Variants of an antibody Fv against a DNA binding HTH domain-containing protein

The starting design is an antibody Fv that sits across a helical stretch and the following loop of its target, a DNA binding HTH (helix-turn-helix) domain-containing protein from Alphaproteobacteria. Every structure here is predicted, and every effect on binding is a computed judgment of that modelled interface rather than a measurement.

Target sequence: MPEQQALTPSNTGLPPSSATSQTVEALRRILVGHTIADVERHLILDTLTYCLGNRTHAARILGISIRTLRNKLNEYMEAGFPVPEPGQKPALAA

Starting design: VH: QVQLVQSGAEVKKPGASVKVSCKASGYTFTKYAIHWVRQAPGQGLEWMGYIAPAPGYTKYNEKFKGKATMTSDTSASTAYMELSSLRSDDTAVYYCARLGFLTDETEAYWGQGTTVTVSS VL: DIVMTQSPSTLSASVGDRVTITCKASQSIEDELAWYQQKPGKAPKLLISDASTLLSGVPSRFSGSGSGTEFTLTISSLQPDDFATYFCQQYDRTPWTFGQGTKLEIK

Backbone model:
């Protein structure tokens, strides 16, 4: 399969500066076997934690509307997943 | 039709405990959180926390940690809230509610309330 | 905790009047605000969510507006059934908090 060009800029956050196609491929392989819903939930909640609960900032990073983000967060709360809130300390993973 | 039916009124002495039940019907109990809200006589509403029945996850208002314990029985579609070490200022109406905010079809369903009176 | 302050505490008005109830948050809650109606001996009834979205079955004479820290509930033409206490509630962050209420008395 063709590899992506090395001109791809790093994502926001803490990209591995020494890694390229091998790091990207390893990340994709870790996702195999997970449902889209599980990946989406973890990505959304981790992004919101990174943003210290700032929903507007998280929605911008995720490329979704603020309304879509808030609907997803309500779903997660209803399902019993902790949801990061503005100005709160991030919860430690159990 | 969604319905939340709560247990009857309770009169207790200081230091006792009480367990209020909230039986849900008309929906899949494990899909939605149950919130608890209290209202002291002549006063406003206070959010106490919620339980998500499927995993049993709870989130408490810090004011009520140690006072309130929220549980559920999924086989009975029933949520419970136990109040311990009752004091006279625990006298209130206690509501259970299903509160879904931030959706295109926001809906709210409230139990009828359970009056807990604590008097010496 | 976010403090929700309502005004006025009591409002007397006549059938047909336009009334406005104000709710102020101690910090920005964007538009994550609900309005409830409560009648004596009854559970609260949700009227409005997201500051301005009317719930299904709520009469169109009710409307909400505002964002950030200041919000209003308006009843455009007061009806006898509207005699009640009204509460605002924020759900931006836990603990969720309510205003102290506005008692609407109809002359």
């Amino acid at each position: 399969m063709p590899e992506q060009q090395a001109l791809t800029p790093s994502n926001t956050g803490l990209p591995p500066s020494s890694a390229t196609s091998q790091t990207v491929e390893a990340l994709r392989r870790i996702l195999v076997g997970h449902t889209i819903a599980d990946v989406e939930r973890h990505l959304i909640l981790d992004t919101l934690t990174y943003c210290l609960g700032n929903r507007t900032h998280a929605a911008r990073i995720l490329g979704i509307s603020i309304r879509t983000l808030r609907n997803k967060l309500n779903e997660y709360m209803e399902a019993g997943f902790p949801v990061p809130e503005p100005g709160q300390k991030p919860a430690l993973a159990a | 039709q969604v319905q939340l039916v709560q247990s009857g009124a309770e009169v207790k002495k200081p230091g006792a405990s009480v367990k209020v039940s909230c039986k849900a019907s008309g929906y899949t109990f494990t899909k939605y959180a149950i919130h608890w809200v209290r209202q002291a006589p002549g006063q406003g509403l206070e959010w106490m926390g919620y339980i998500a029945p499927a995993p049993g996850y709870t989130k408490y208002n810090e004011k009520f940690k140690g006072k309130a314990t929220m549980t559920s029985d999924t086989s009975a579609s029933t949520a419970y809230m136990e109040l311990s070490s009752l004091r006279s200022d625990d006298t209130a109406v206690y509501y259970c509610a299903r509160l879904g905010f931030l959706t295109d079809e926001t809906e709210a369903y409230w139990g009828q309330g359970t009056t807990v009176t604590v008097s010496s | 905790d976010i403090v929700m302050t309502q005004s006025p505490s009591t409002l007397s008005a006549s059938v047909g009047d336009r009334v406005t109830i104000t709710c102020k948050a101690s910090q920005s809650i964007e538009d994550e605000l609900a309005w409830y109606q409560q009648k004596p001996g009854k559970a609260p009834k949700l009227l409005i969510s997201d500051a301005s979205t009317l719930l299904s079955g709520v009469p169109s004479r009710f409307s909400g507006s505002g964002s950030g820290t200041e919000f209003t509930l308006t009843i455009s033409s007061l009806q006898p059934d509207d005699f009640a206490t009204y509460f605002c509630q924020q759900y931006d962050r836990t603990p969720w908090t309510f205003g102290q209420g506005t008692k609407l008395e109809i002359k």

Binder residues carry HC for the heavy chain or LC for the light chain, and are numbered sequentially along each chain rather than by an antibody scheme. In CDR-H1, HC Y32 and HC A33 meet target E78. In CDR-H2, HC Y50 rests against target M77 and HC Y57 against target G80 and P82. CDR-H3 runs along target R70, N71 and N74. The acidic LC E30, LC D31, LC E32 and LC D92 face target R55 and R70, while LC R93 and LC T94 reach the loop around target E85. Each variant is compared with the parent sequence, meaning the best design so far.

What does HC G100W + HC L102T + LC R93T do? Computed binding goes down sharply, and the variant cannot be placed reliably on the target. In the parent sequence, HC G100 only grazes target N74 and E78, HC L102 lies against target R70 and N74, and LC R93 covers target E85 and P86. Tryptophan may be too bulky for the glycine's space, but this combination cannot single out a cause.

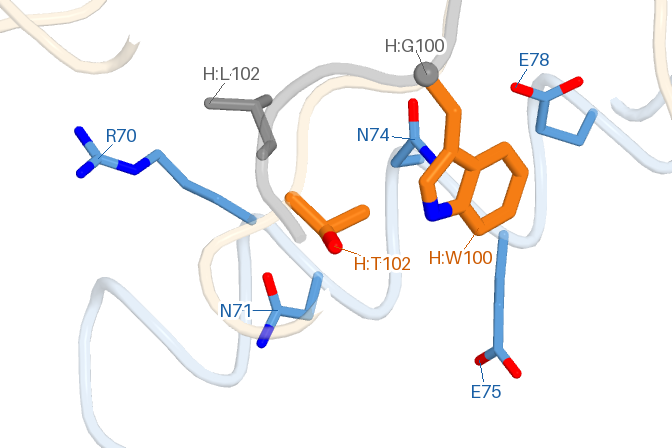
HC G100W + HC L102T is laid onto the parent's pose, with old side chains gray, new ones orange, and target R70, N71, N74, E75 and E78 blue. Only one of the repeated predictions is pictured each time, with dashes for its possible hydrogen bonds; the description keeps to bonds found in a majority of the models.

How does HC A33S + HC Y57D + LC R93K compare? It sends computed binding far down, leaving no dependable pose. The parent's HC A33 makes a backbone hydrogen bond to target E78, and HC Y57 lies over target G80 and P82. Putting a charge against those nonpolar residues is the most drastic change chemically, though either of the milder ones could contribute.

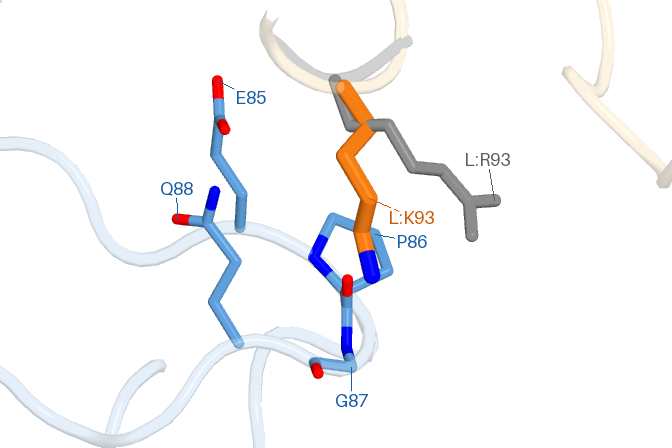
LC R93K is overlaid on the parent's pose beside target E85, P86, G87 and Q88.

What happens with LC D92Y? Computed binding goes up, and the change enters the parent sequence. The aspartate's salt bridge to target R55 is lost, but the backbone hydrogen bond survives, and the tyrosine takes over the contact with target P86 from LC R93. Aromatic rings sit well against proline, so this packing may be worth more than the charge pair it replaces.

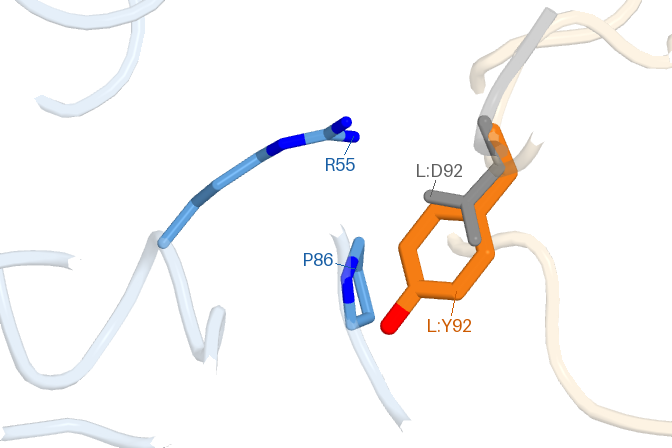
LC D92Y is shown with target R55 and P86.

What is the effect of HC Y50V? Computed binding goes down steeply. The tyrosine leans on target M77, whereas the valine variant has no trustworthy placement. Methionine packs favorably against aromatic rings, and a short, branched valine probably cannot reach far enough to offer a similar surface.

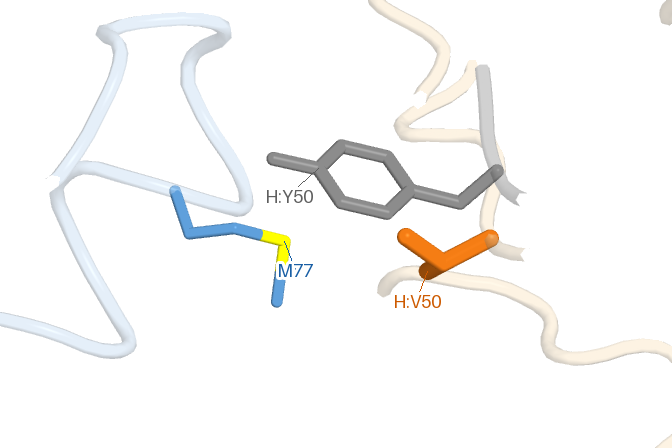
HC Y50V appears beside target M77.

How does HC A52I fare? It takes computed binding a long way down, and the pose becomes uncertain. This CDR-H2 alanine lightly brushes target M77, E78, A79 and G80, where the helix gives way to a loop. Light contact need not mean spare room, and isoleucine may crowd the end of the helix.

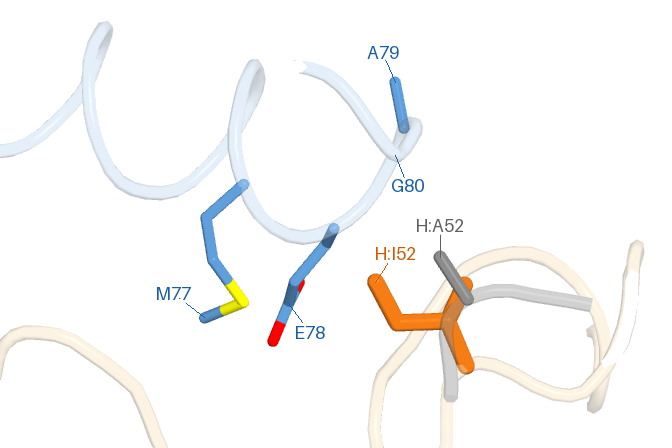
HC A52I is shown with target M77, E78, A79 and G80.

What about HC A52D? Computed binding again goes far down, with no reliable pose. Aspartate brings extra size and a negative charge close to target E78 and the backbone carbonyls at the helix end. Since both a nonpolar and a charged replacement do badly, the simplest inference is that this position needs a small side chain.

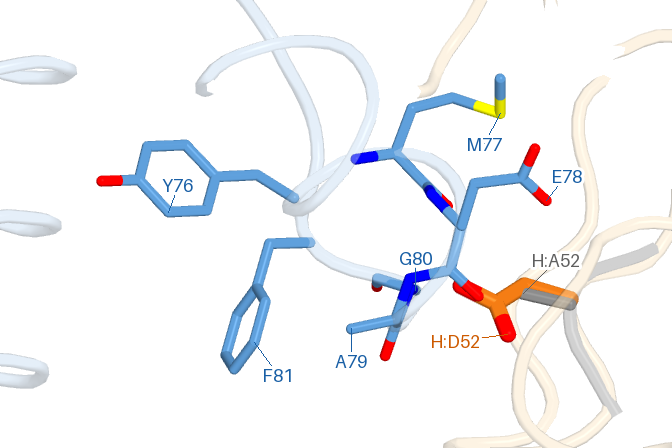
HC A52D is laid onto the parent's pose near target Y76 through F81.

Where does HC L99D lead? Computed binding goes down heavily, and no clear placement emerges. The CDR-H3 leucine makes only glancing contact with target E78, so lost contacts explain little. An aspartate might repel that glutamate, or the leucine might help support the loop's shape.

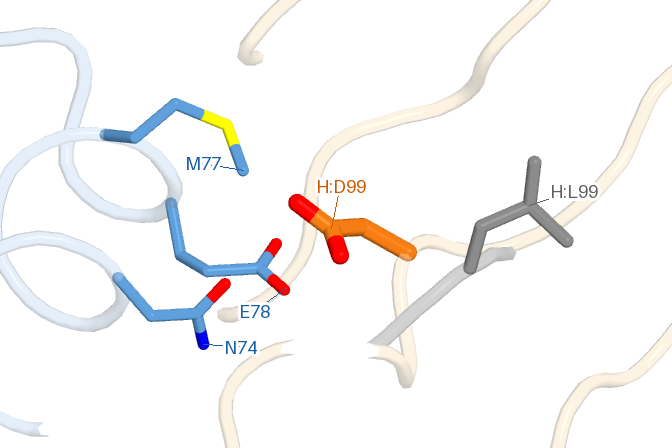
HC L99D is overlaid on the parent's pose with target N74, M77 and E78.

What does HC T103E do? Computed binding stays about level, so the parent sequence keeps threonine. The threonine hydrogen-bonds to target N71, while the glutamate makes a backbone hydrogen bond there and adds packing and a salt bridge with target R67. Other contacts appear too, including LC W96 against target M77. The contacts do not explain the lack of gain, although stripping water from a flexible, charged side chain may offset the benefit of pairing it.

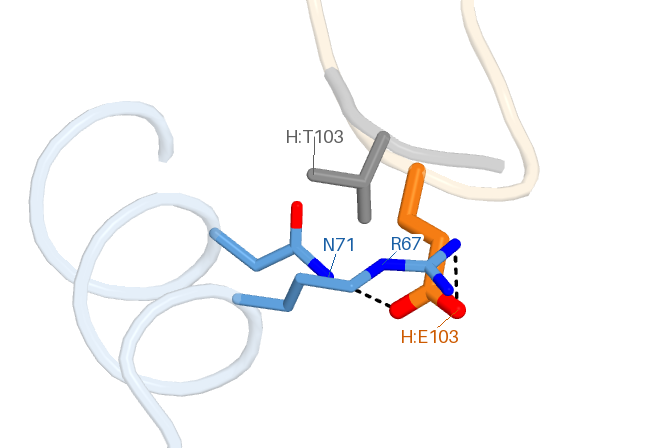
HC T103E is shown with target R67 and N71.

How does HC H35Y + HC Y50F + HC Y57E turn out? Computed binding goes down by a wide margin, without a credible pose. Near target M77, the variant enlarges the lightly touching HC H35 and removes the hydroxyl of HC Y50. It also swaps the ring over target G80 and P82 for an acid. That echoes the variant containing HC Y57D, but neither isolates the position.

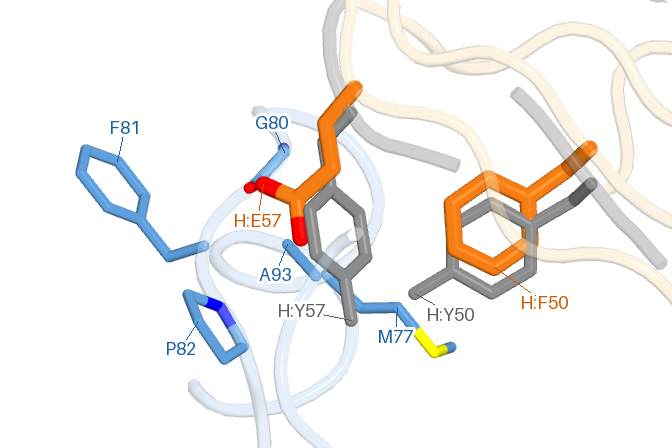
HC Y50F + HC Y57E is drawn with target M77, G80, F81 and P82.

What follows from HC A33I + HC Y57P + LC R93G? Computed binding goes sharply down, and the complex is no longer predicted with confidence. Isoleucine adds bulk beside target E78, proline removes the aromatic ring over target G80 and P82, and glycine removes the side chain lying against target E85. Their separate effects cannot be read from this variant.

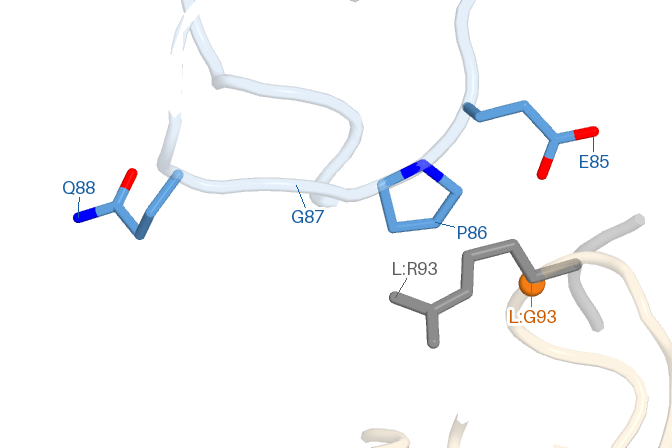
LC R93G appears with target E85, P86, G87 and Q88.

How does HC G100T compare? With this change computed binding goes up, and it is carried forward. Where glycine scarcely reaches target E78, threonine presses against it and forms a hydrogen bond. HC A33 also gains packing with target E78, as does HC L102 with target N71. A small hydroxyl-bearing side chain seems to suit a space that the earlier tryptophan may have overfilled.

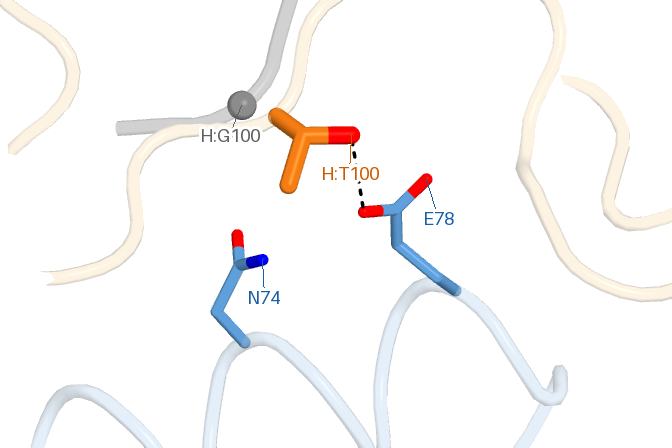
HC G100T is shown with target N74 and E78.

What is the effect of LC D31N? Computed binding goes down greatly, leaving the pose in doubt. In the parent sequence this CDR-L1 aspartate forms a salt bridge with target R70. Asparagine has nearly the same shape but is neutral, which suggests that the charge itself matters, even with acidic neighbors on either side.

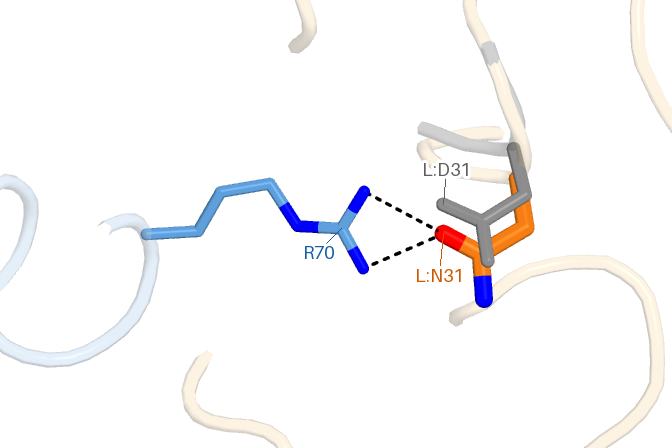
LC D31N appears beside target R70.

What happens with HC A33H? It drives computed binding far down, and the variant finds no convincing placement. Alanine sits against target E78 and makes a backbone hydrogen bond to it. Such a bond requires a close approach, which a histidine ring probably obstructs. This also makes the earlier changes at HC position 33 plausible contributors to their variants' losses.

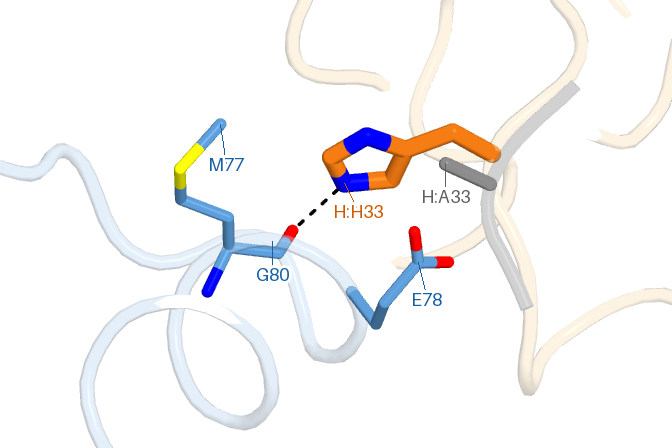
HC A33H is drawn with target M77, E78 and G80.

How does LC R93G fare alone? Computed binding is essentially unchanged, and the parent sequence retains arginine. That residue lies along target E85 and hydrogen-bonds to the backbone of target P86, while glycine hardly meets either. These contacts appear dispensable, which points toward the heavy-chain changes as the trouble in HC A33I + HC Y57P + LC R93G, although that variant had a different parent.

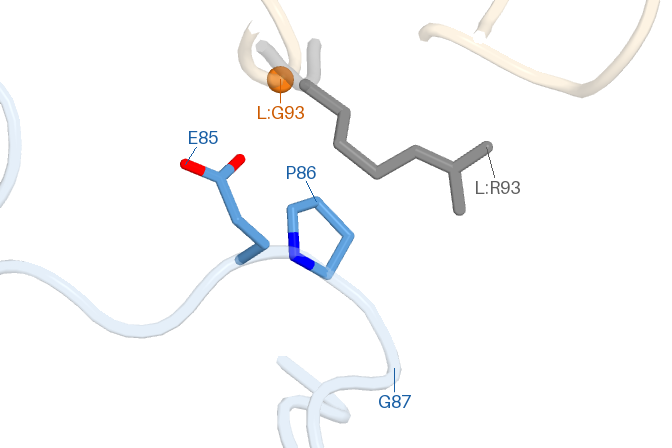
LC R93G is shown with target E85, P86 and G87.

Where does HC Y32R + HC A33P + LC Y92W lead? Computed binding goes down markedly, despite a new salt bridge from HC R32 to target E78. HC P33 still touches that glutamate but loses the backbone hydrogen bond, as expected of a residue with no amide hydrogen. LC W92 stays against target P86, yet target R55 loses both its backbone hydrogen bond with this position and its salt bridge with LC E32. These losses plausibly outweigh the gain, though their shares are unknown.

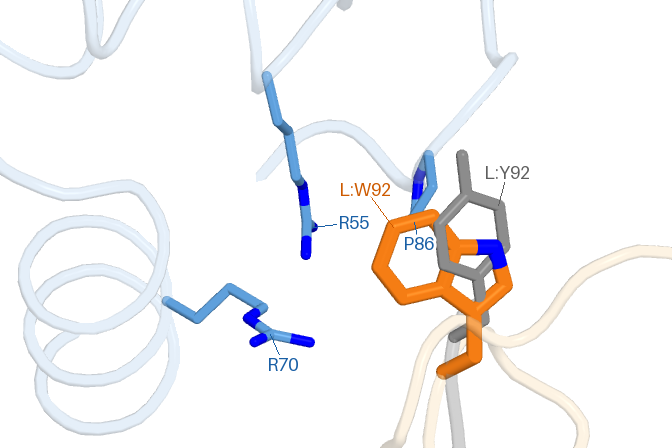
LC Y92W is drawn with target R55, R70 and P86.

What does HC L102M do? Computed binding goes up, and methionine joins the parent sequence. Both side chains lie against target N71 and N74, so the contacts do not account for the difference. An unbranched, more flexible chain may simply settle better along the helix.

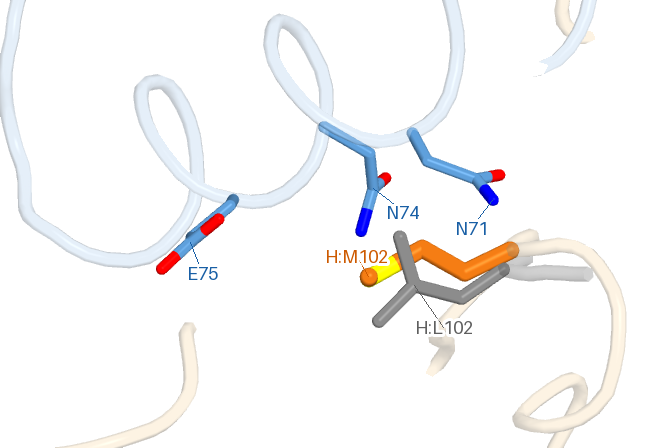
HC L102M appears with target N71, N74 and E75.

What about HC H35Q? Computed binding holds roughly steady, and histidine stays. Either residue only skims target M77, consistent with a marginal contact that accepts another polar side chain of similar size.

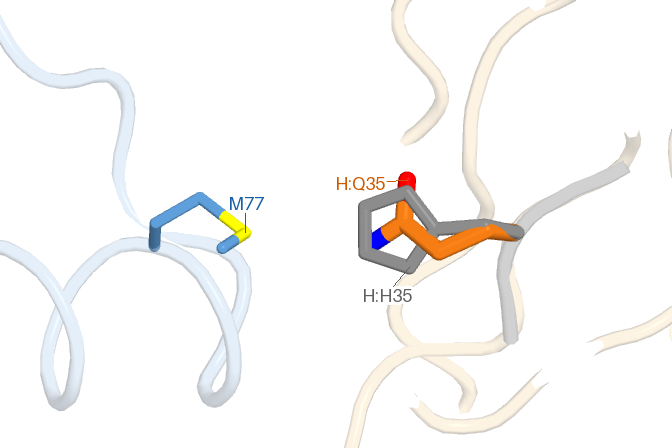
HC H35Q is shown beside target M77.

How does HC Y32K + HC P55N + HC M102K turn out? Computed binding goes up, and all three changes are kept. HC K32 preserves the packing against target E78 and adds a salt bridge. HC N55 stays against target G80 and hydrogen-bonds to its backbone, which proline's side chain cannot do. HC K102 lies along target N71 and N74 as methionine does. Elsewhere, HC A54 gains contact with target A79, while HC T100 loses its packing against target E78 and LC Y92 its backbone hydrogen bond to target R55. The new polar contacts may explain the gain, but no single change can take the credit.

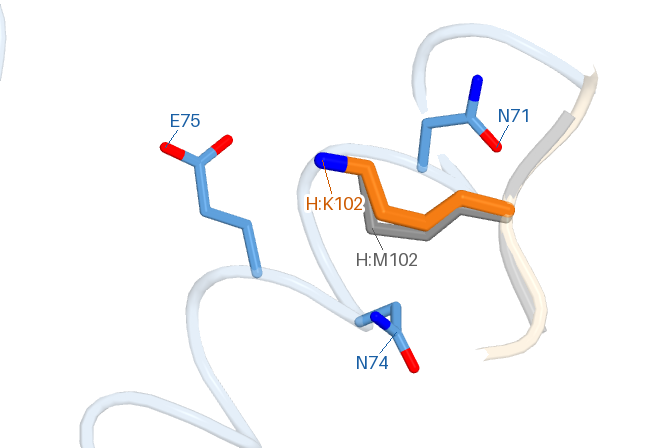
HC M102K is drawn with target N71, N74 and E75.

The best design overall differs from the start by HC Y32K + HC P55N + HC G100T + HC L102K + LC D92Y. Its computed binding is far above the starting design's, and its interface is predicted with confidence.

Final design: VH: QVQLVQSGAEVKKPGASVKVSCKASGYTFTKKAIHWVRQAPGQGLEWMGYIAPANGYTKYNEKFKGKATMTSDTSASTAYMELSSLRSDDTAVYYCARLTFKTDETEAYWGQGTTVTVSS VL: DIVMTQSPSTLSASVGDRVTITCKASQSIEDELAWYQQKPGKAPKLLISDASTLLSGVPSRFSGSGSGTEFTLTISSLQPDDFATYFCQQYYRTPWTFGQGTKLEIK

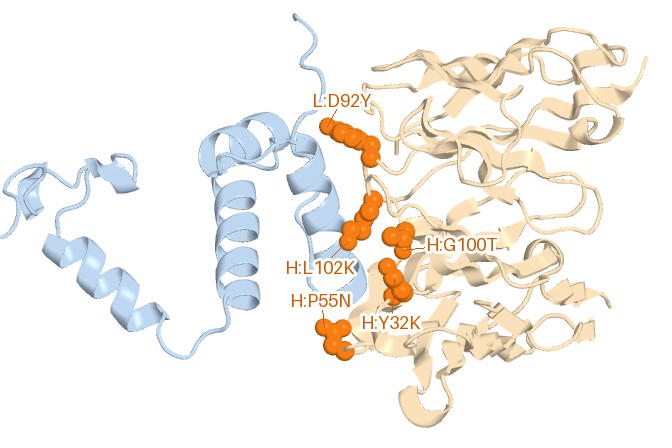
The whole final complex shows the target in pale blue and the binder in pale orange, with side chains that differ from the start as orange spheres.

The predictions favor a binder that surrounds target E78 with complementary partners: a backbone hydrogen bond from a small HC A33, a hydrogen bond from HC T100 and, as part of a combined change, a positive charge at HC position 32. They favor an aromatic HC Y50 against target M77. The best design also covers target G80 and P82 with HC Y57 and bonds to the target G80 backbone through HC N55, though neither position is tested alone. Along target N71 and N74, a long, unbranched side chain appears to suit HC position 102.

On the light chain, the predictions favor keeping the acidic patch of LC E30, LC D31, LC E32 and LC D50 opposite target R55, R67 and R70, with the direct evidence coming from LC D31. They also favor tyrosine at LC position 92 against target P86, while LC T94 and HC K59 hold target E85 in the final model. LC R93G, HC T103E and HC H35Q make little computed difference.

What the predictions disfavor is added bulk at HC positions 33 and 52, aspartate at HC positions 52 and 99 near target E78, a short side chain in place of HC Y50, and loss of the charge on LC D31.